The starting design is a 119-residue nanobody directed against a bacterial RNase III domain-containing protein, whose sequence here may cover just one domain.

Target: MAEQELAWTGDAVLGLFARQHVLARLGRIDTPAFLELTSNGFLSCMGRPTRIEAEIGLVYNREGLAAAFSYIEARLLPTWRTQQSRRARQRSAR

Starting nanobody: EVQLVESGGGLVQPGGSLRLSCAASGRTSSINLMGWFRQAPGQEREFVALILSKDGFTDYSDSAKGRFTISRDNAKNTVYLQMNSLKPEDTGVYFCAAYVYIGTTYTYWGQGTQVTVSS

Structure prediction before any mutation:
Amino acid sequence: MAEQELAWTGDAVLGLFARQHVLARLGRIDTPAFLELTSNGFLSCMGRPTRIEAEIGLVYNREGLAAAFSYIEARLLPTWRTQQSRRARQRSAR
Amino acid sequence: EVQLVESGGGLVQPGGSLRLSCAASGRTSSINLMGWFRQAPGQEREFVALILSKDGFTDYSDSAKGRFTISRDNAKNTVYLQMNSLKPEDTGVYFCAAYVYIGTTYTYWGQGTQVTVSS
């Protein structure tokens, strides 16, 4: 399957994950947090955004939604949490 | 509920090899993927490798590609990390992780095994 077609599916899966994650974590809709997790700026920390989305789509196609969500947790979420903490704590150090 | 026990860490010279093991017990049939992470002193835990439960798809961090191999033995519920061409930068505590999705993702961690690469 072409990379763009896999990324088409992967984008939807990442979007669903991000919406559910924001709701679970914050207890409310938060468009800025959702947009950050799905942004090309964030994804480019891990590689080309289209390739990242295609990898998510591949996992979804091969092993289903639960595996795709687990993949996002393992590969993307730790980096995203670090960036969110740093932005929220403008002058905080770890 | 999943329990993970890592083993196989130790002291090795640069260029050497180690094989880490992670034995899973409990509700292992619910695991979607397993992976390895590592943490050096003063640094955040970082991704090393993962393997999906159903078809064995694998993925690696840039630092692990070409040197490390993740594999599994389904009969033993054990995942391995073969680490070759080890460098001092690979030093750290290596943690096994298991990911389970049931409406939300649960991550289970082992207690870690120390890997030290030093001359």
């Amino acid at each position: 399957m072409a990379e763009q077609e896999l990324a088409w599916t992967g984008d939807a899966v990442l979007g669903l994950f991000a919406r559910q994650h924001v709701l679970a974590r914050l207890g409310r809709i938060d468009t800025p947090a959702f947009l950050e997790l799905t942004s090309n700026g964030f994804l480019s920390c891990m590689g080309r955004p289209t390739r990242i989305e295609a990898e998510i789509g591949l996992v979804y196609n091969r092993e289903g939604l639960a595996a795709a969500f687990s993949y996002i947790e393992a590969r993307l979420l730790p980096t995203w949490r670090t960036q969110q903490s740093r932005r929220a704590r403008q002058r905080s150090a770890r | 509920e999943v329990q993970l026990v890592e083993s196989g860490g130790g002291l090795v010279q640069p260029g050497g090899s180690l094989r880490l093991s992670c034995a899973a017990s409990g509700r292992t049939s619910s695991i979607n993927l397993m992976g390895w992470f590592r943490q050096a002193p003063g640094q955040e835990r970082e991704f090393v490798a993962l393997i999906l439960s159903k078809d064995g798809f694998t993925d690696y961090s840039d630092s692990a590609k070409g040197r490390f191999t993740i594999s599994r033995d389904n009969a033993k519920n054990t995942v391995y990390l073969q680490m070759n061409s080890l460098k001092p930068e690979d030093t750290g505590v290596y943690f096994c992780a298991a990911y389970v999705y049931i409406g939300t993702t649960y991550t289970y961690w082992g207690q870690g095994t120390q890997v030290t690469v030093s001359s």

Numbering is sequential along each chain, with no antibody scheme applied. All structures and binding effects here come from a prediction model, not from laboratory tests.

The nanobody lies across a helical face of the target. CDR1 residues N32 and L33 cover target A66, A67, S70 and Y71. CDR2 meets target V59, R62, E63, Y71 and R75, while CDR3 reaches Q20 and the surface from A66 to A74. Framework residues F37, E44 and F47 touch target A74, T82 and R75, respectively. Each step is compared with the parent sequence, meaning the best design so far.

## Step 1: V100P

Summary for V100P: a large predicted setback. V100 in CDR3 only grazes target S70, yet with proline the model cannot place the nanobody reliably. So small a contact hardly explains this. Proline removes a backbone NH and restricts the chain, which may disturb the binder's neighbouring Y99 and Y101.

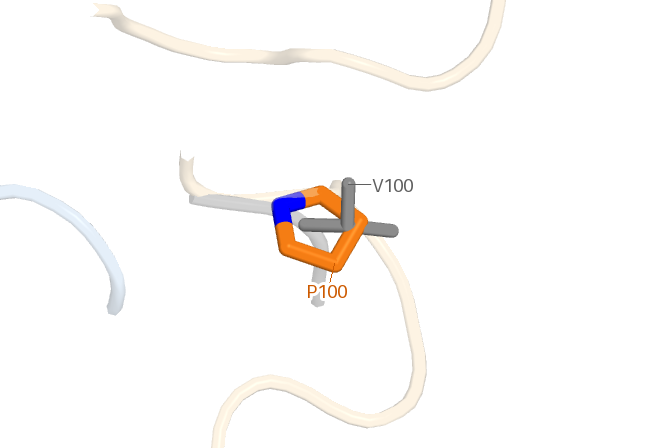
V100P overlaid on the parent pose, with no target residue near enough to draw; close-ups show old side chains in gray, new ones in orange and target residues in blue. In every panel, a dashed line is a polar contact in that particular model; the text goes by what most predictions agree on, which may be fewer bonds.

## Step 2: T105P

Benchmarked against the parent sequence, the T105P variant ranks far lower for predicted binding. T105 in CDR3 rests against target E73, and proline leaves no dependable pose. Its rigid ring may be incompatible with the shape this loop needs.

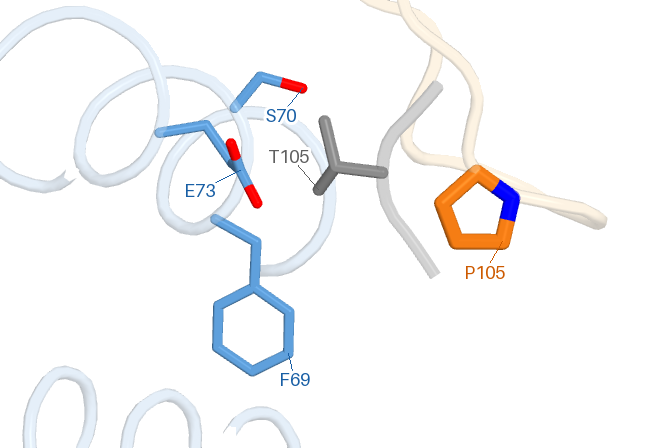
T105P overlaid on the parent pose, with target F69, S70 and E73.

## Step 3: L33K

For L33K, the model expects binding to fall sharply. L33 in CDR1 sits against target S70 and Y71, and the lysine variant finds no convincing placement. The likely cost is putting a charge where leucine covers an aromatic ring, with no acidic partner among its contacts.

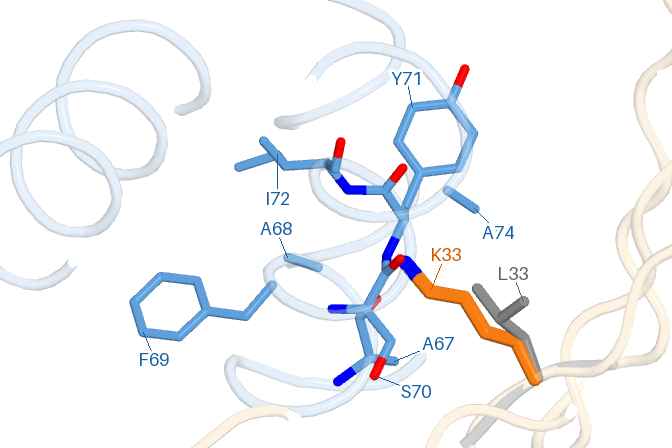
L33K overlaid on the parent pose, with target residues including S70, Y71 and A74.

## Step 4: N32E

Summary for N32E: a severe setback in predicted binding. N32 in CDR1 fits against target A66 and A67 and hydrogen-bonds to S70. With glutamate, the pose becomes uncertain. The longer side chain may not fit so close to the helix.

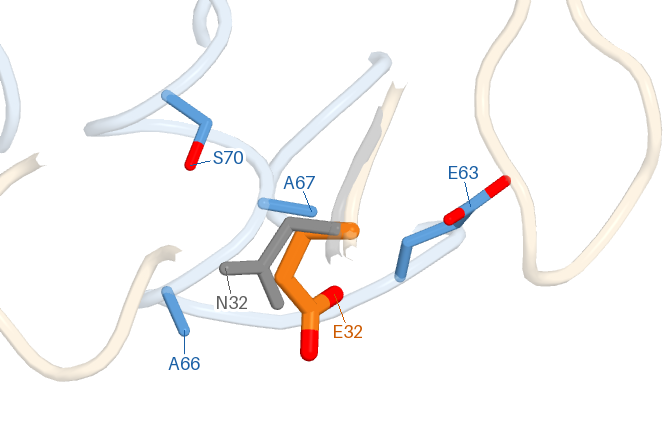
N32E overlaid on the parent pose, with target E63, A66, A67 and S70.

## Step 5: L52R, D59Y and T105K

Benchmarked against the parent sequence, the variant with L52R, D59Y and T105K ranks far lower for predicted binding and has no reliable pose. In CDR2, L52 normally touches target V59 and E63, while D59 hydrogen-bonds to Y71 and forms a salt bridge with R75. Tyrosine cannot supply that bridge, but with CDR3's T105 also changed beside target E73, no single replacement can be blamed.

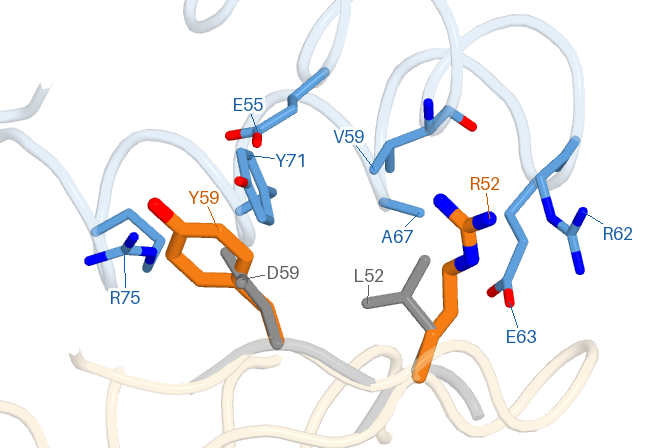
D59Y and L52R overlaid on the parent pose, with target residues including V59, E63, Y71 and R75.

## Step 6: Y99W

For Y99W, the model expects binding to hold. In CDR3, tryptophan keeps tyrosine's contacts with target S70 and A74 but loses E73. Elsewhere, binder N32 and F57 gain packing on target S70 and L58, while F37 leaves A74. These shifts appear to cancel, and Y99 stays.

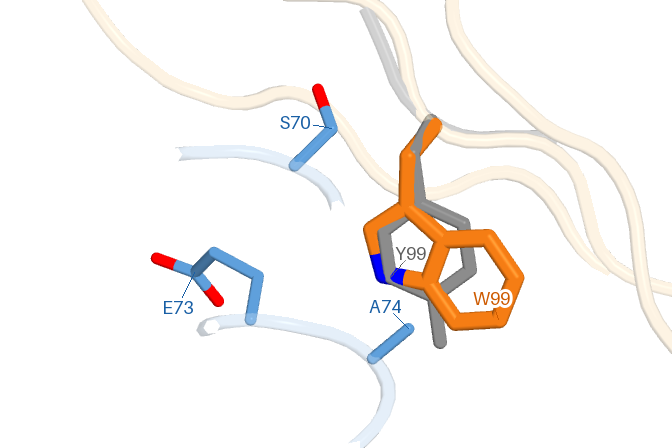
Y99W with target S70, E73 and A74.

## Step 7: T107I

Summary for T107I: a predicted improvement. T107 in CDR3 has no consistent target contact, and isoleucine just brushes E73. Binder N32 gains packing on target S70 and L33 on A74, while Y99 loses S70. The benefit may come from this resettling, since the direct contact is so light. T107I joins the parent sequence.

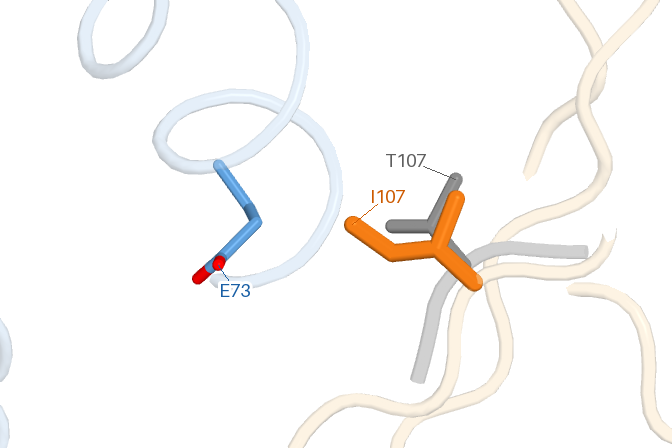
T107I with target E73.

## Step 8: D55E, F57E and T105R

Benchmarked against the parent sequence, the variant with D55E, F57E and T105R ranks far lower for predicted binding. No trustworthy pose emerges. In CDR2, D55 pairs with target R62 but lies near the like-charged E63, and F57 covers L58 and V59. The glutamates may add repulsion and sacrifice hydrophobic cover, though their effects cannot be separated from that of arginine at 105, beside target E73.

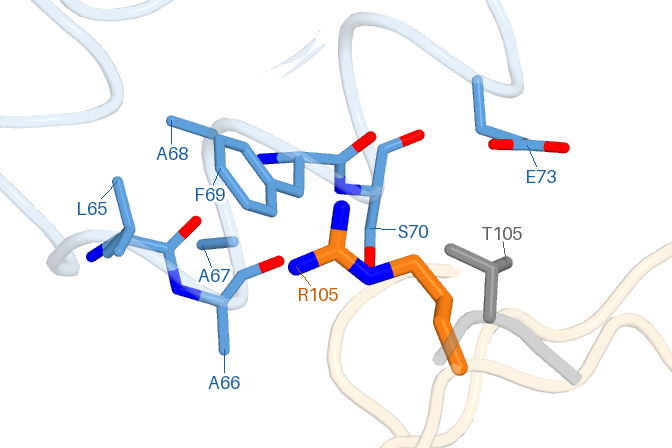
T105R overlaid on the parent pose, with target residues including F69, S70 and E73.

## Step 9: L52K

For L52K, the model expects binding to fall steeply. L52 in CDR2 lies against target V59 and E63. Lysine could in principle pair with that glutamate, yet the complex no longer settles into a credible pose. The position seems to need nonpolar packing more than an opposite charge.

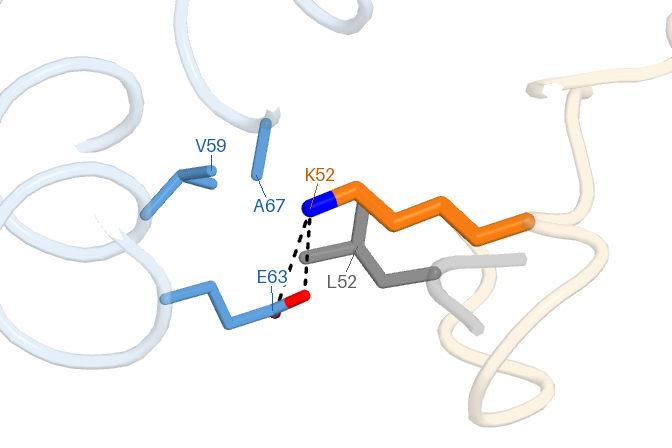
L52K with target V59, E63 and A67.

## Step 10: T105M

Summary for T105M: an improvement in predicted binding. Threonine touches only target E73, whereas methionine also reaches F69 and S70. Its long, flexible, nonpolar side chain plausibly suits the phenylalanine ring. Binder I107 now settles against target E73, although N32 loses packing on A67 and S70, and E44 on T82. T105M is carried forward alongside T107I.

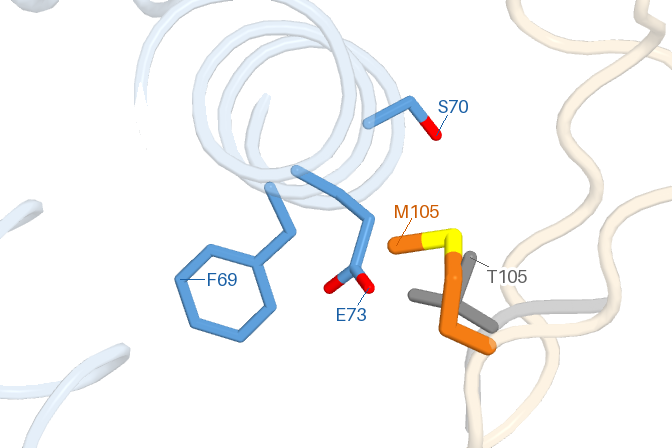
T105M with target F69, S70 and E73.

## Step 11: N32D

Benchmarked against the parent sequence, the N32D variant ranks far lower for predicted binding. The pose shifts: position 32 gives up target A66 and the hydrogen bond to S70, and forms a salt bridge with R25 instead. Binder D55 and F57 lose their packing on target R62 and V59. Aspartate is about the size of asparagine, so in this background its charge may favor a different, poorer placement.

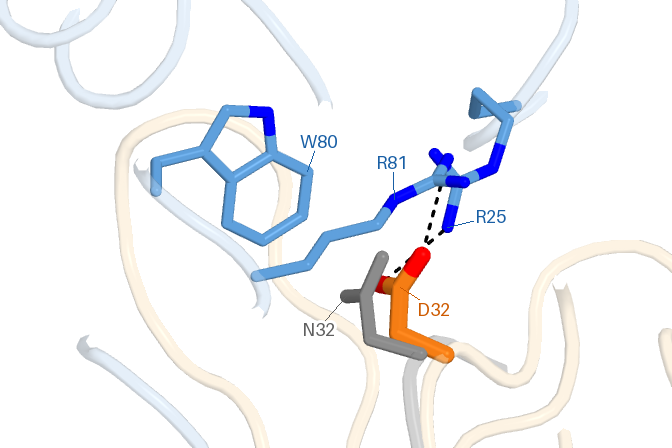
N32D with the old binder overlaid on the new pose, showing target R25, W80 and R81.

## Step 12: V100I

For V100I, the model expects binding to hold. Neither valine nor isoleucine makes a lasting target contact here. Both are β-branched and hydrophobic, so the CDR3 backbone is probably undisturbed, as it may not be with proline. V100 stays.

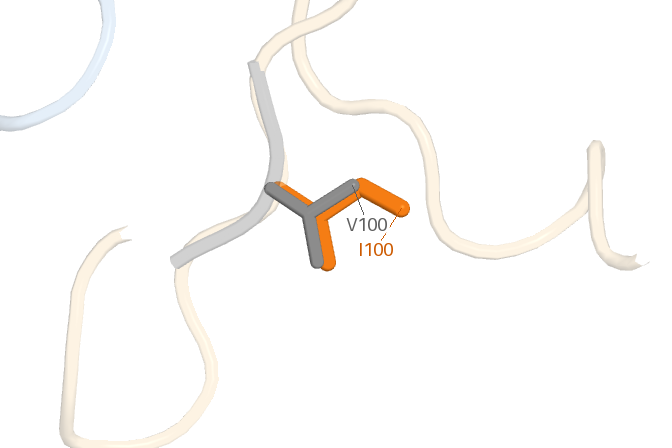
V100I, with no target residue near enough to draw.

## Step 13: Y99N

Summary for Y99N: a predicted setback. Asparagine trades tyrosine's packing on target E73 and A74 for a hydrogen bond to the S70 backbone. Binder L33 also loses target Y71, while E44 regains T82. Since tryptophan is tolerated here, broad aromatic coverage seems worth more than the new hydrogen bond.

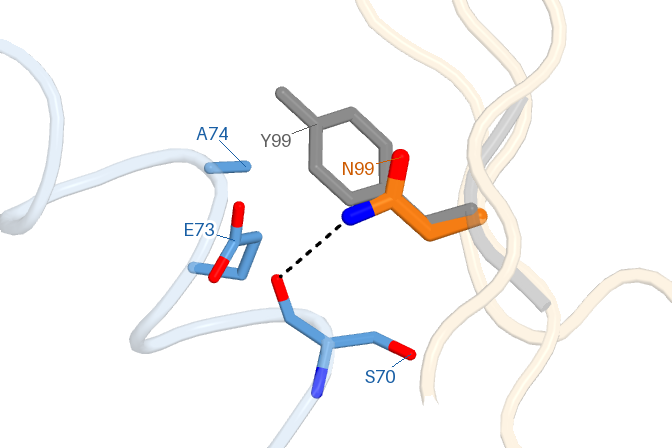
Y99N with target S70, E73 and A74.

## Step 14: N32Y, L52R and D55E

Benchmarked against the parent sequence, the variant with N32Y, L52R and D55E ranks far lower for predicted binding, with no well-defined pose. Tyrosine brings bulk beside target A66 and S70, arginine puts a charge beside V59, and glutamate keeps an acid near E63. Any of these could contribute, and the result does not distinguish them.

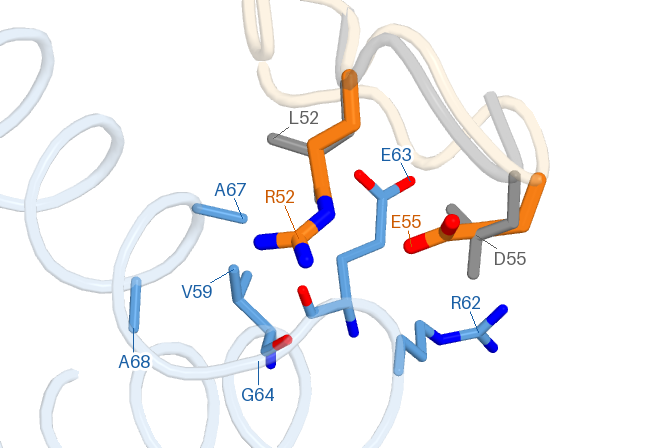
L52R and D55E overlaid on the parent pose, with target residues including V59, R62 and E63.

## Step 15: N32I

For N32I, the model expects binding to fall sharply, and it cannot position the nanobody with confidence. Isoleucine has no way to reproduce asparagine's side-chain hydrogen bonding at target S70, and its branching may crowd A66. A compact polar residue seems to fit better.

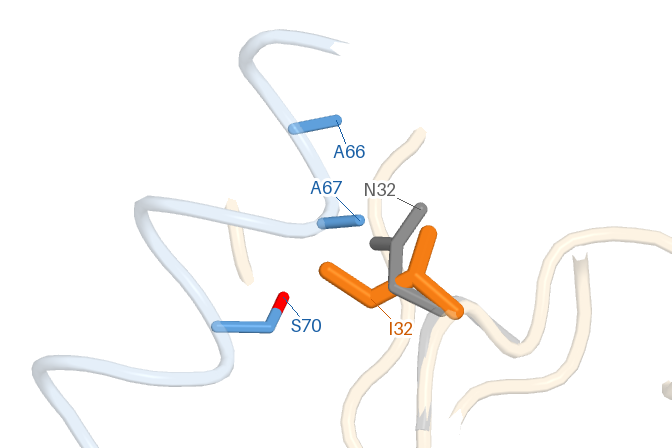
N32I overlaid on the parent pose, with target A66, A67 and S70.

## Step 16: N32D, D55S and I107K

Summary for N32D, D55S and I107K together: a predicted improvement. D32 keeps the hydrogen bond to target S70 and packs against A66, A67 and S70. S55 gives up the salt bridge with R62, but keeps the backbone hydrogen bond to E63 and adds another where like charges previously met. K107 retains contact with E73 and adds a salt bridge. Binder F57 loses target V59.

N32D alone is strongly unfavorable in step 11, so its effect evidently depends on context. Removing an acid near target E63 and adding a base near E73 may hold the original pose, but neither replacement is tested alone. All three are kept.

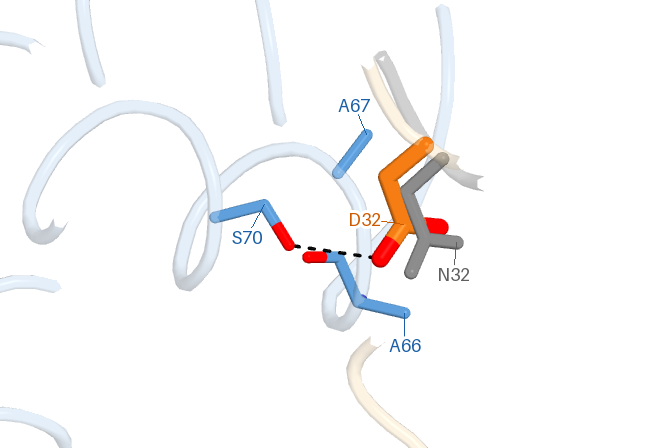
N32D with target A66, A67 and S70.

## The resulting design

The best design overall is that of step 16, which differs from the start by N32D, D55S, T105M and T107K. Its predicted binding is far better than the starting design's, and its interface is modelled with confidence.

Final nanobody: EVQLVESGGGLVQPGGSLRLSCAASGRTSSIDLMGWFRQAPGQEREFVALILSKSGFTDYSDSAKGRFTISRDNAKNTVYLQMNSLKPEDTGVYFCAAYVYIGTMYKYWGQGTQVTVSS

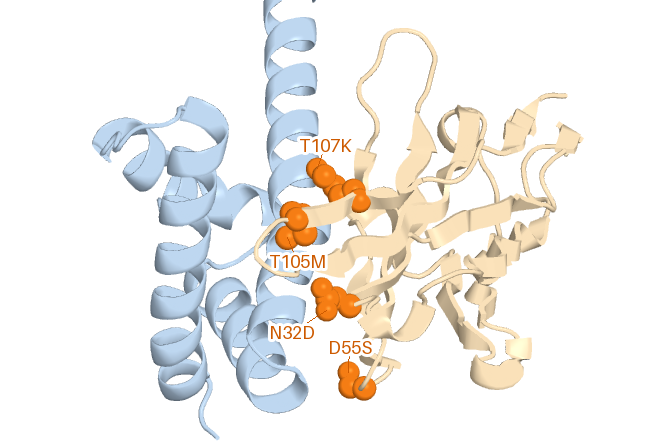
The final complex, with the target in pale blue, the binder in pale orange and side chains that differ from the start as orange spheres.

## What this target wants

The predictions favor nonpolar and aromatic side chains along the target's helical face: leucine at binder position 33 against S70, Y71 and A74, leucine at 52 against V59 and E63, a large aromatic at 99 over E73 and A74, and methionine at 105 reaching F69. Binder F37, F47, L50 and Y101 extend this surface, though none is varied here.

Position 32 favors a compact polar residue that hydrogen-bonds to target S70: asparagine, or aspartate when accompanied by S55 and K107. Around this core, the best model places neutral S55 beside target E63 and forms salt bridges from binder K107 to E73, D59 to R75 and E46 to R86. Their individual worth remains untested.

The predictions argue against proline at 100 or 105, lysine at 33 or 52, asparagine at 99, and glutamate, isoleucine or an unaccompanied aspartate at 32. A nearby opposite charge on the target does not by itself justify giving up hydrophobic packing.